# Editing a minibinder against holo-[acyl-carrier-protein] synthase

The starting design is an 80-residue minibinder that lies against holo-[acyl-carrier-protein] synthase from Verminephrobacter eiseniae, using a strand, a loop and a helix. All structures and outcomes here are computed predictions, untested by experiment.

Target sequence, possibly a single domain: MHIGIDIVEVPRIAKALNRGDKGFLNAVYTAGEAAHIEQAHAGDVRAAGIWAAKEAVVKAFGVGFSEGVTFRDVEVRYTATGQPQAVLSGKLASLAVDRSLQVLSISISHTENYAAATALVGPVSAEVRPV

Starting binder: MSSKKKLKMKLIKVTENEIIVNVNGTKIEVESSGPINREVLLLAARQIFKVFGSEDDVDEVAEKLLKLVDEEKKKEKKKQ

Modelled complex:
């Protein structure tokens, strides 16, 4: 089992989102994630949480955002009860298949100034467990 | 839960923005956008507690992690 944890300052993400164009938003977030950010009471906190989750997932796989792996390769979706889930695509999904690994779970939390996320990665035979 | 145990934590690495810690035999990498300070370590301890649980409470997990990092920073300071 592999574990990644990422902690990001909310104001850093907020500043990136408010640079006067949609470059950061479009580069990092999927359309579904962007909709969640726009609809959230605290969009900057939501965006920071999703950012931290993407970082945590790639860290748990032991890779970075390089060699074709992008932030959009990890999509954070929410269950009916509001629990976050990671959905892999692109290069990262191919790597997961090649290594017989899956995301077992993610969790996201925040304070006023920080967002934190944890990702658990393990064998495809492992039980998926909530965090 | 099948059982509760005290968390065995061993610091592997600390930098300005990252720590690597072994918790009950599992390697955990924690990265922060800012420096590894007390607030970041408290958040990291909260995340570790969520994953593993513990006979200790979350405050005790945080204190253990803080001590490990403080001790490693003292060792690095002696080398300068």
């Amino acid at each position: 089992m592999h574990i990644g944890i990422d902690i990001v300052e909310v104001p850093r993400i907020a500043k990136a989102l408010n640079r006067g164009d949609k470059g950061f938003l479009n580069a990092v977030y999927t359309a579904g994630e962007a909709a969640h950010i726009e609809q959230a009471h605290a969009g900057d906190v939501r965006a920071a949480g999703i950012w931290a989750a993407k970082e945590a997932v790639v860290k748990a796989f032991g890779v970075g955002f390089s060699e074709g792996v992008t932030f959009r390769d990890v999509e954070v979706r929410y269950t009916a009860t509001g629990q976050p889930q990671a959905v892999l695509s692109g290069k990262l999904a191919s790597l997961a298949v090649d290594r017989s690994l899956q995301v077992l779970s993610i969790s996201i939390s925040h304070t006023e100034n920080y967002a934190a996320a944890t990702a658990l990665v393990g064998p495809v035979s492992a039980e998926v467990r909530p965090v | 839960m099948s059982s509760k145990k005290k968390l065995k934590m061993k610091l592997i690495k600390v930098t300005e923005n990252e720590i690597i810690v072994n918790v009950n035999g599992t390697k955990i990498e924690v990265e922060s956008s800012g420096p590894i300070n007390r607030e970041v370590l408290l958040l990291a301890a909260r995340q570790i507690f969520k994953v593993f649980g513990s006979e200790d409470d979350v405050d005790e997990v945080a204190e253990k992690l803080l001590k490990l990092v403080d001790e490693e920073k003292k060792k690095e300071k002696k080398k300068q």

The binder's third strand pairs, backbone to backbone, with the target strand carrying I3, I5 and I7. The following loop reaches target V8, E9 and R12. The binder's first helix lies across the neighboring sheet, from target Y114 to L120. Each round edits the current lead, the best design so far, beginning with this one.

## Round 1

How would E31N change the interaction with the target? It likely wouldn't change it. On the binder's strand, E31 forms a salt bridge with target K59 but sits near the negative target D6. Asparagine hydrogen-bonds to K59 instead and keeps the backbone pairing with target I5 and I7. The lost attraction and the relieved repulsion may cancel.

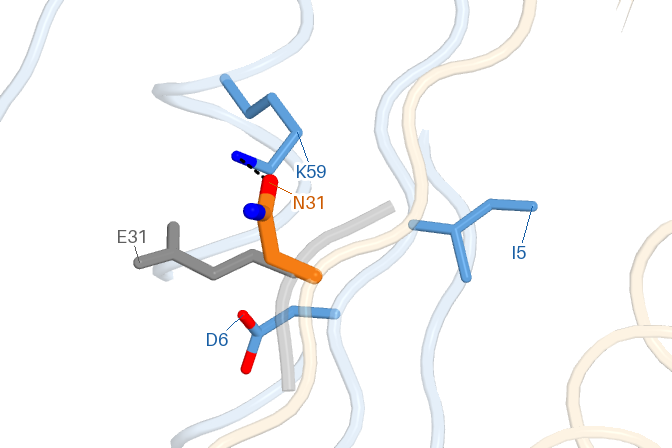
E31N near target I5, D6 and K59, with the old side chain gray, the new one orange and target residues blue. These views use one predicted model apiece and draw its polar contacts as dashes; some don't hold up in repeat predictions, and the text doesn't count them.

## Round 2

Does E29D retain, exceed or fall short of the current lead's binding? It is predicted to retain it. The strand residue E29 rests against target K59 and bonds to the backbone of target I5. The shorter aspartate only grazes them, but new contacts elsewhere, including a hydrogen bond from binder N37 to target Y114, may compensate.

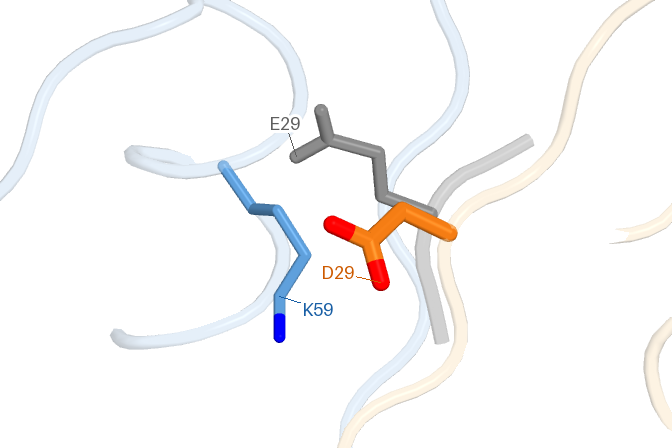
E29D beside target K59.

## Round 3

Is the variant with V30I, E31R and V51T better, worse or tied? It is a predicted tie. Isoleucine covers target I5 as valine did. Arginine keeps the strand pairing but puts positive charge beside target K59, while threonine on the helix largely loses valine's contact with target L120. Gains and losses could be masking each other.

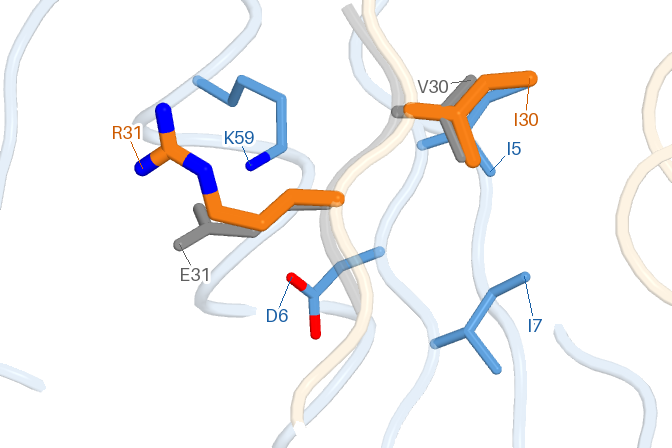
E31R and V30I with target I5, D6, I7 and K59.

## Round 4

Does E39L weaken or strengthen binding? It weakens it in the prediction. On the binder's helix, E39 lies against target Y114. Leucine could in principle suit an aromatic ring, but the variant has no reliable placement, so contacts cannot explain the loss.

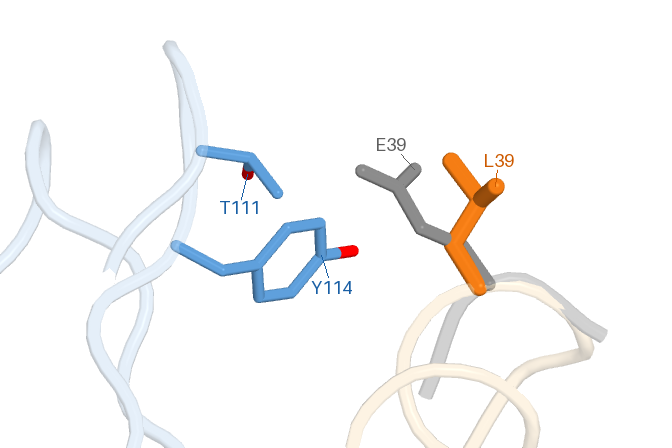
E39L near target T111 and Y114, with the variant laid onto the earlier design's pose.

## Round 5

If Q47L is introduced, does binding go down? Yes, predicted binding drops. From the helix, Q47 packs against target I5 and A116 and hydrogen-bonds to target S109 and T118. The variant's position is uncertain, but leucine cannot make those bonds and may leave the target's hydroxyls without partners.

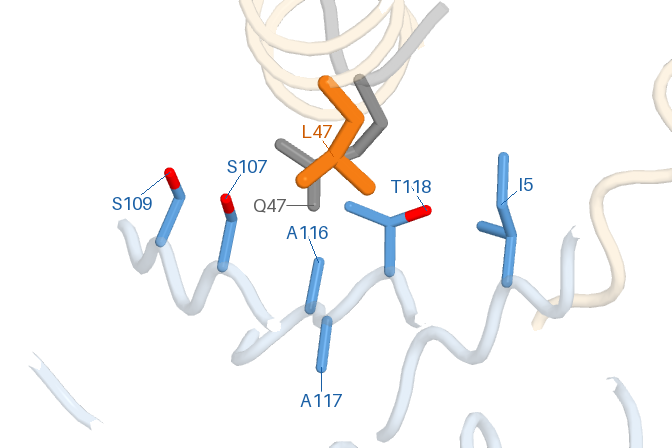
Q47L among target I5, S107, S109, A116, A117 and T118.

## Round 6

What would S33E do to the interaction? Probably very little. In the binder's loop, S33 touches target V8 and R12 and hydrogen-bonds to the backbone of target E9. Glutamate keeps the V8 contact and its own backbone bonds to target I7 and R12, but loses the E9 bond. Its charge lands near the acidic target D6 and E55, with no salt bridge to R12.

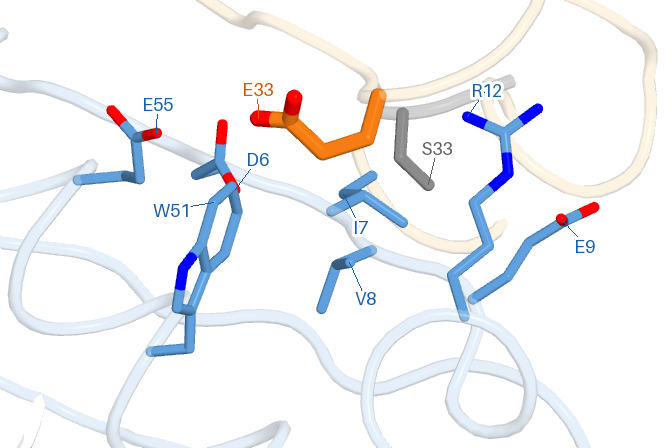
S33E with target D6, I7, V8, E9, R12, W51 and E55.

## Round 7

Does I28M match, exceed or fall short of the current lead? It is predicted to match it, though with no dependable pose. The strand residue I28 covers target I3 and I5. Methionine is also hydrophobic and might do the same job.

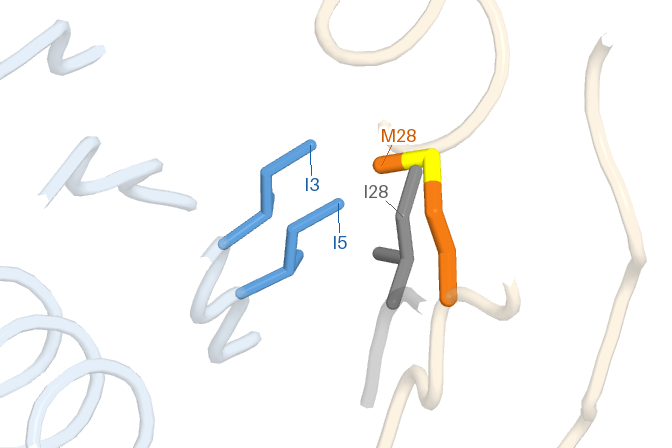
I28M beside target I3 and I5.

## Round 8

Do E29M, V30S and V40E together come out better, worse or level? Worse, by prediction. They remove the glutamate beside target K59 and put polar groups where valines covered target I5 and Y114. Lost hydrophobic packing is a plausible cause, but the pose is unresolved and no single edit can be blamed.

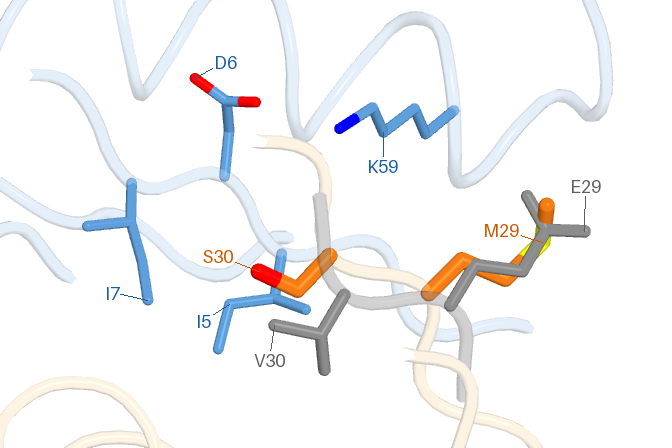
E29M and V30S near target I5, D6, I7 and K59.

## Round 9

Does I28K strengthen or weaken binding? It is expected to weaken it. No trustworthy pose emerges. Since methionine is tolerated here, the likely trouble is lysine's charge on the nonpolar patch formed by target I3 and I5.

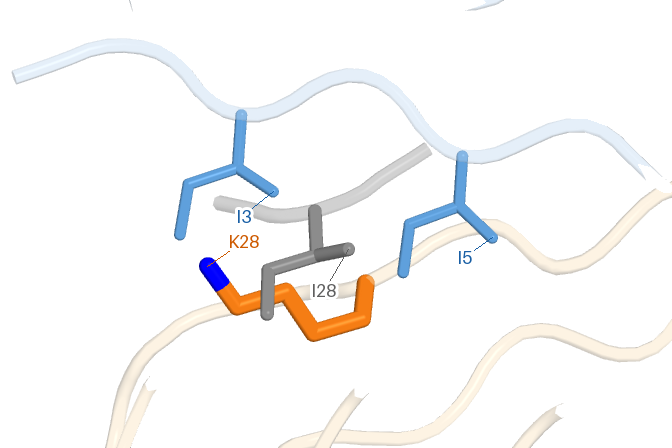
I28K beside target I3 and I5.

## Round 10

With E31L, A44S and K50R, does binding go down? Yes, it is predicted to fall. Leucine gives up the salt bridge to target K59, although asparagine did so harmlessly. On the helix, A44 only brushes target I7, and K50 scarcely reaches target S107, S109 and V131. Without a reliable pose, the cause stays open.

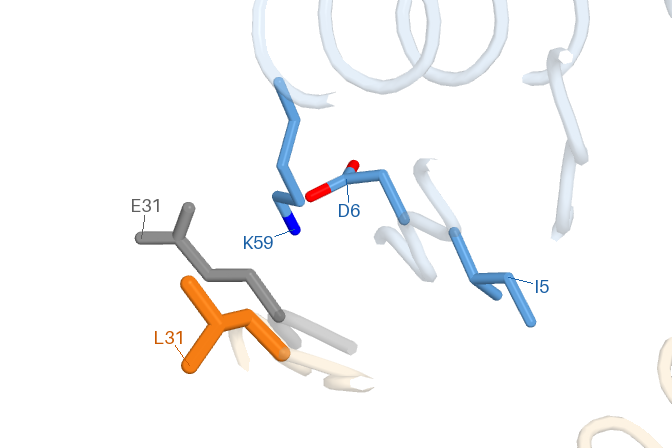
E31L near target I5, D6 and K59.

## Round 11

How would E31Q change the interaction? It would likely stay the same. Glutamine keeps the pairing with target I5 and I7 and leans on target K59 without a salt bridge. As with asparagine, the charge appears dispensable.

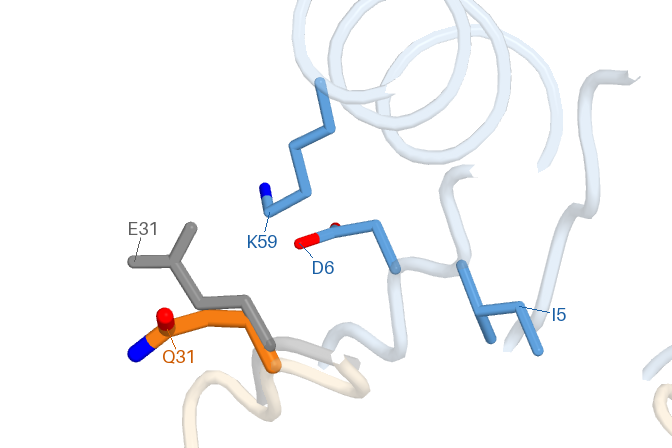
E31Q near target I5, D6 and K59.

## Round 12

Does F52L retain, exceed or fall short of the current lead's binding? It retains it in the model. The helix residue F52 rests on target I3, which the smaller leucine hardly reaches. New packing of binder V51 on target T118 and binder L43 on target A116 may make up the difference.

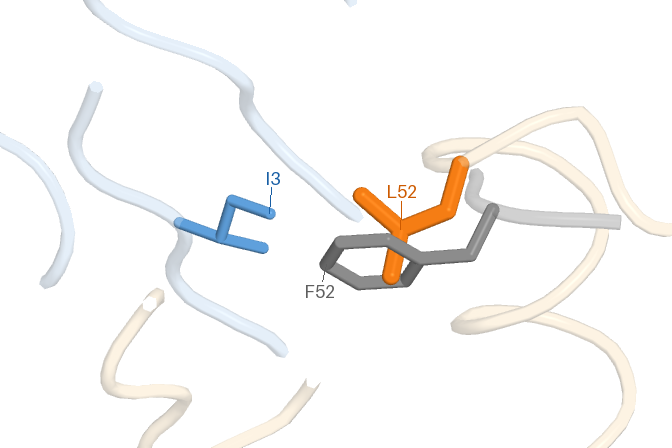
F52L beside target I3.

## Round 13

Is L43I better, worse or a tie? It is predicted to be better, and becomes the current lead. Both side chains reach from the helix to target I7, T111 and Y114, so the contacts do not explain the gain. Isoleucine branches closer to the backbone and may fit this mostly nonpolar site more snugly.

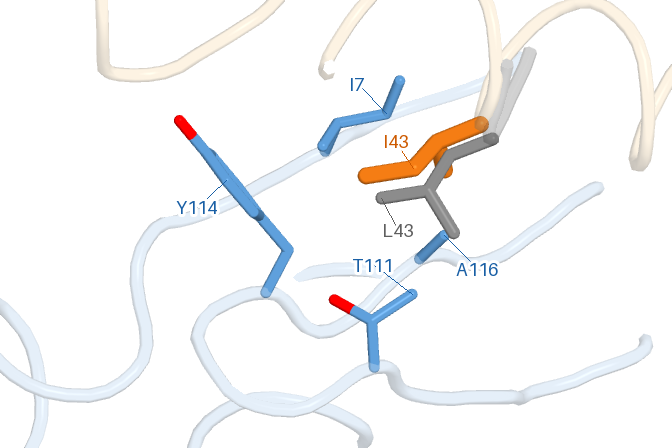
L43I among target I7, T111, Y114 and A116.

## Round 14

With I43 in place, does E39L weaken or strengthen binding? It greatly weakens predicted binding. Replacing the glutamate against target Y114 again leaves no credible pose. The loss appears in both backgrounds, though its structural cause is unclear.

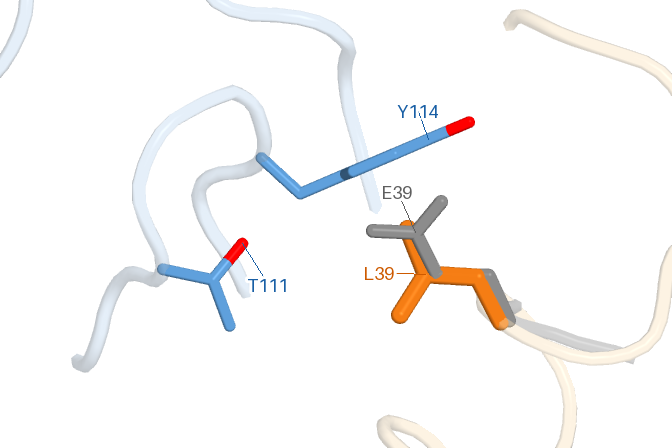
E39L near target T111 and Y114.

## Round 15

If V40L is introduced, does binding go down? Yes, it drops sharply in the prediction. The helix residue V40 also sits against target Y114. Leucine is hydrophobic too, so size or shape may be the problem, but the variant cannot be placed well enough to tell.

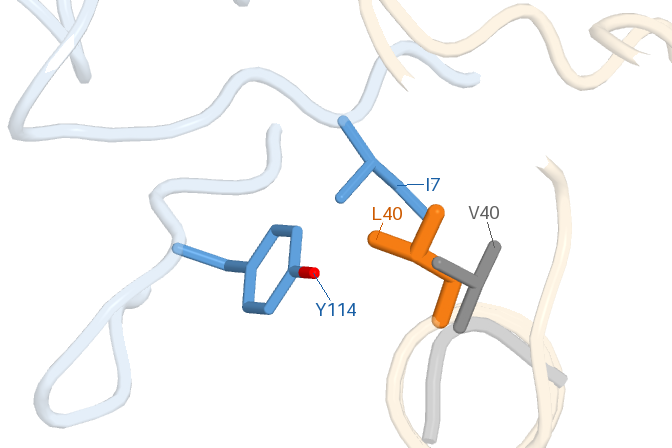
V40L near target I7 and Y114.

## Round 16

How would S33D change the interaction? It is predicted to strengthen it, and the edit joins the current lead. Aspartate keeps serine's bonds to the backbone of target I7 and E9 and adds a salt bridge and a backbone hydrogen bond to target R12. These apparently outweigh the nearby negative charge of E9. The longer glutamate made no such bridge, which suggests that reach matters. Elsewhere, binder S32 now bonds to the backbone of target I7, and binder E18 forms a salt bridge with target K59.

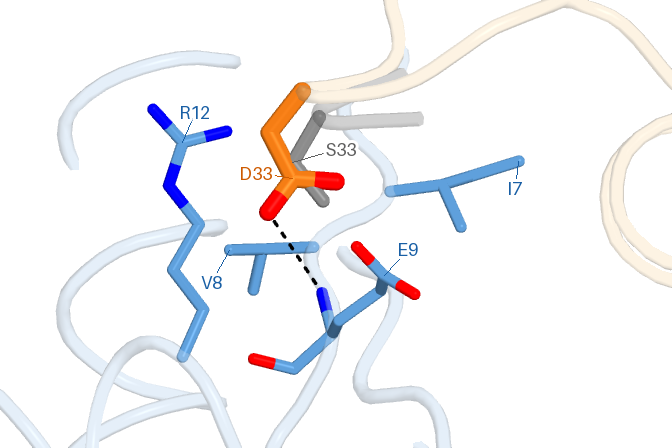
S33D with target I7, V8, E9 and R12.

## Round 17

Does the variant with K27E, E29S and E31G retain, exceed or fall short of the current lead's binding? It is predicted to exceed it by far, and all three edits carry forward. Position 27 only skims target I3, before and after. Serine and glycine keep the backbone pairing with target I3, I5 and I7, and binder V40 gains contact with I7.

The salt bridges from binder E29, E31 and E18 to target K59 vanish, as does the repulsion between E31 and target D6 and E55. Removing that charge alone brought no gain in earlier rounds, so small side chains may also help the strand settle. No edit can be credited individually.

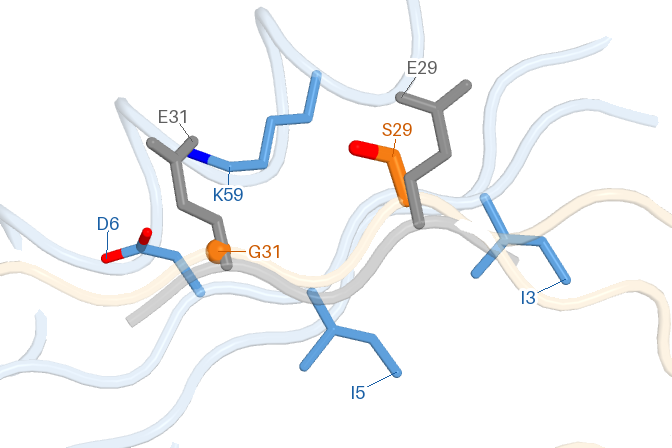
E31G and E29S with target I3, I5, D6 and K59.

## Round 18

Are I28K, G31D and Q47T together better, worse or tied? They are predicted to be far worse. Lysine still touches target I3 and I5 and bonds to the I3 backbone, but brings charge to that nonpolar patch. Threonine bonds to target S107 and T118, losing glutamine's bond to target S109 and its contact with I5. Positions 29 and 31 lose their backbone pairing with the target. That unzipping probably drives the loss, though it cannot be pinned on one edit.

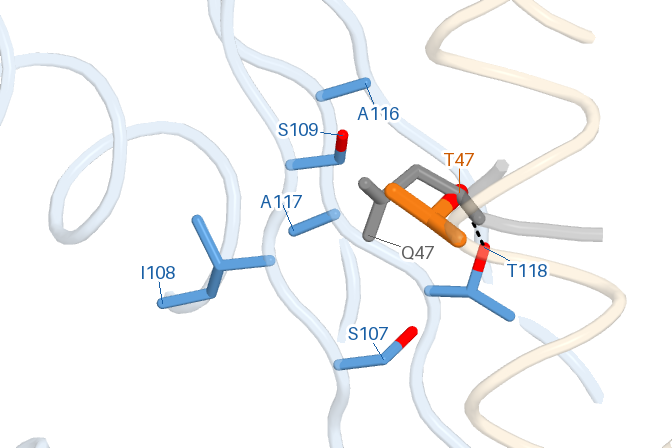
Q47T with target S107, I108, S109, A116, A117 and T118, with the old binder laid onto the new pose.

## The resulting design

The best design comes from round 17 and carries K27E, E29S, E31G, S33D and L43I. Its predicted binding is far better than the start's, and its interface is modelled with confidence.

Final binder: MSSKKKLKMKLIKVTENEIIVNVNGTEISVGSDGPINREVLLIAARQIFKVFGSEDDVDEVAEKLLKLVDEEKKKEKKKQ

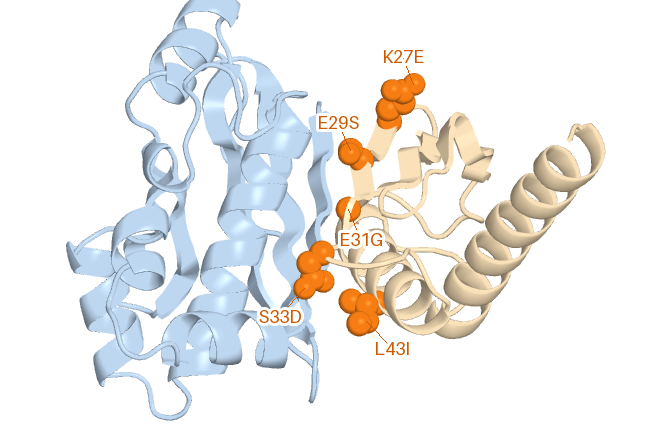
The final complex, with the target pale blue, the binder pale orange and side chains that differ from the start as orange spheres.

## What this target wants

The predictions favor a binder strand paired with target I3, I5 and I7. Serine at binder position 29 and glycine at 31 do well alongside E27, and salt bridges to target K59 appear unnecessary. Hydrophobic residues at 28 and 30 cover target I3 and I5, and a short acidic side chain at 33 meets target R12.

On the binder's helix, the predictions favor isoleucine at 43 against target I7, T111 and Y114, with E39 and V40 kept beside Y114. Glutamine at 47 supplies both packing and hydrogen bonds to target S109 and T118, while position 52 accepts phenylalanine or leucine. They disfavor lysine at 28, leucine at 39, 40 or 47, and combinations of edits that pull the paired strands apart.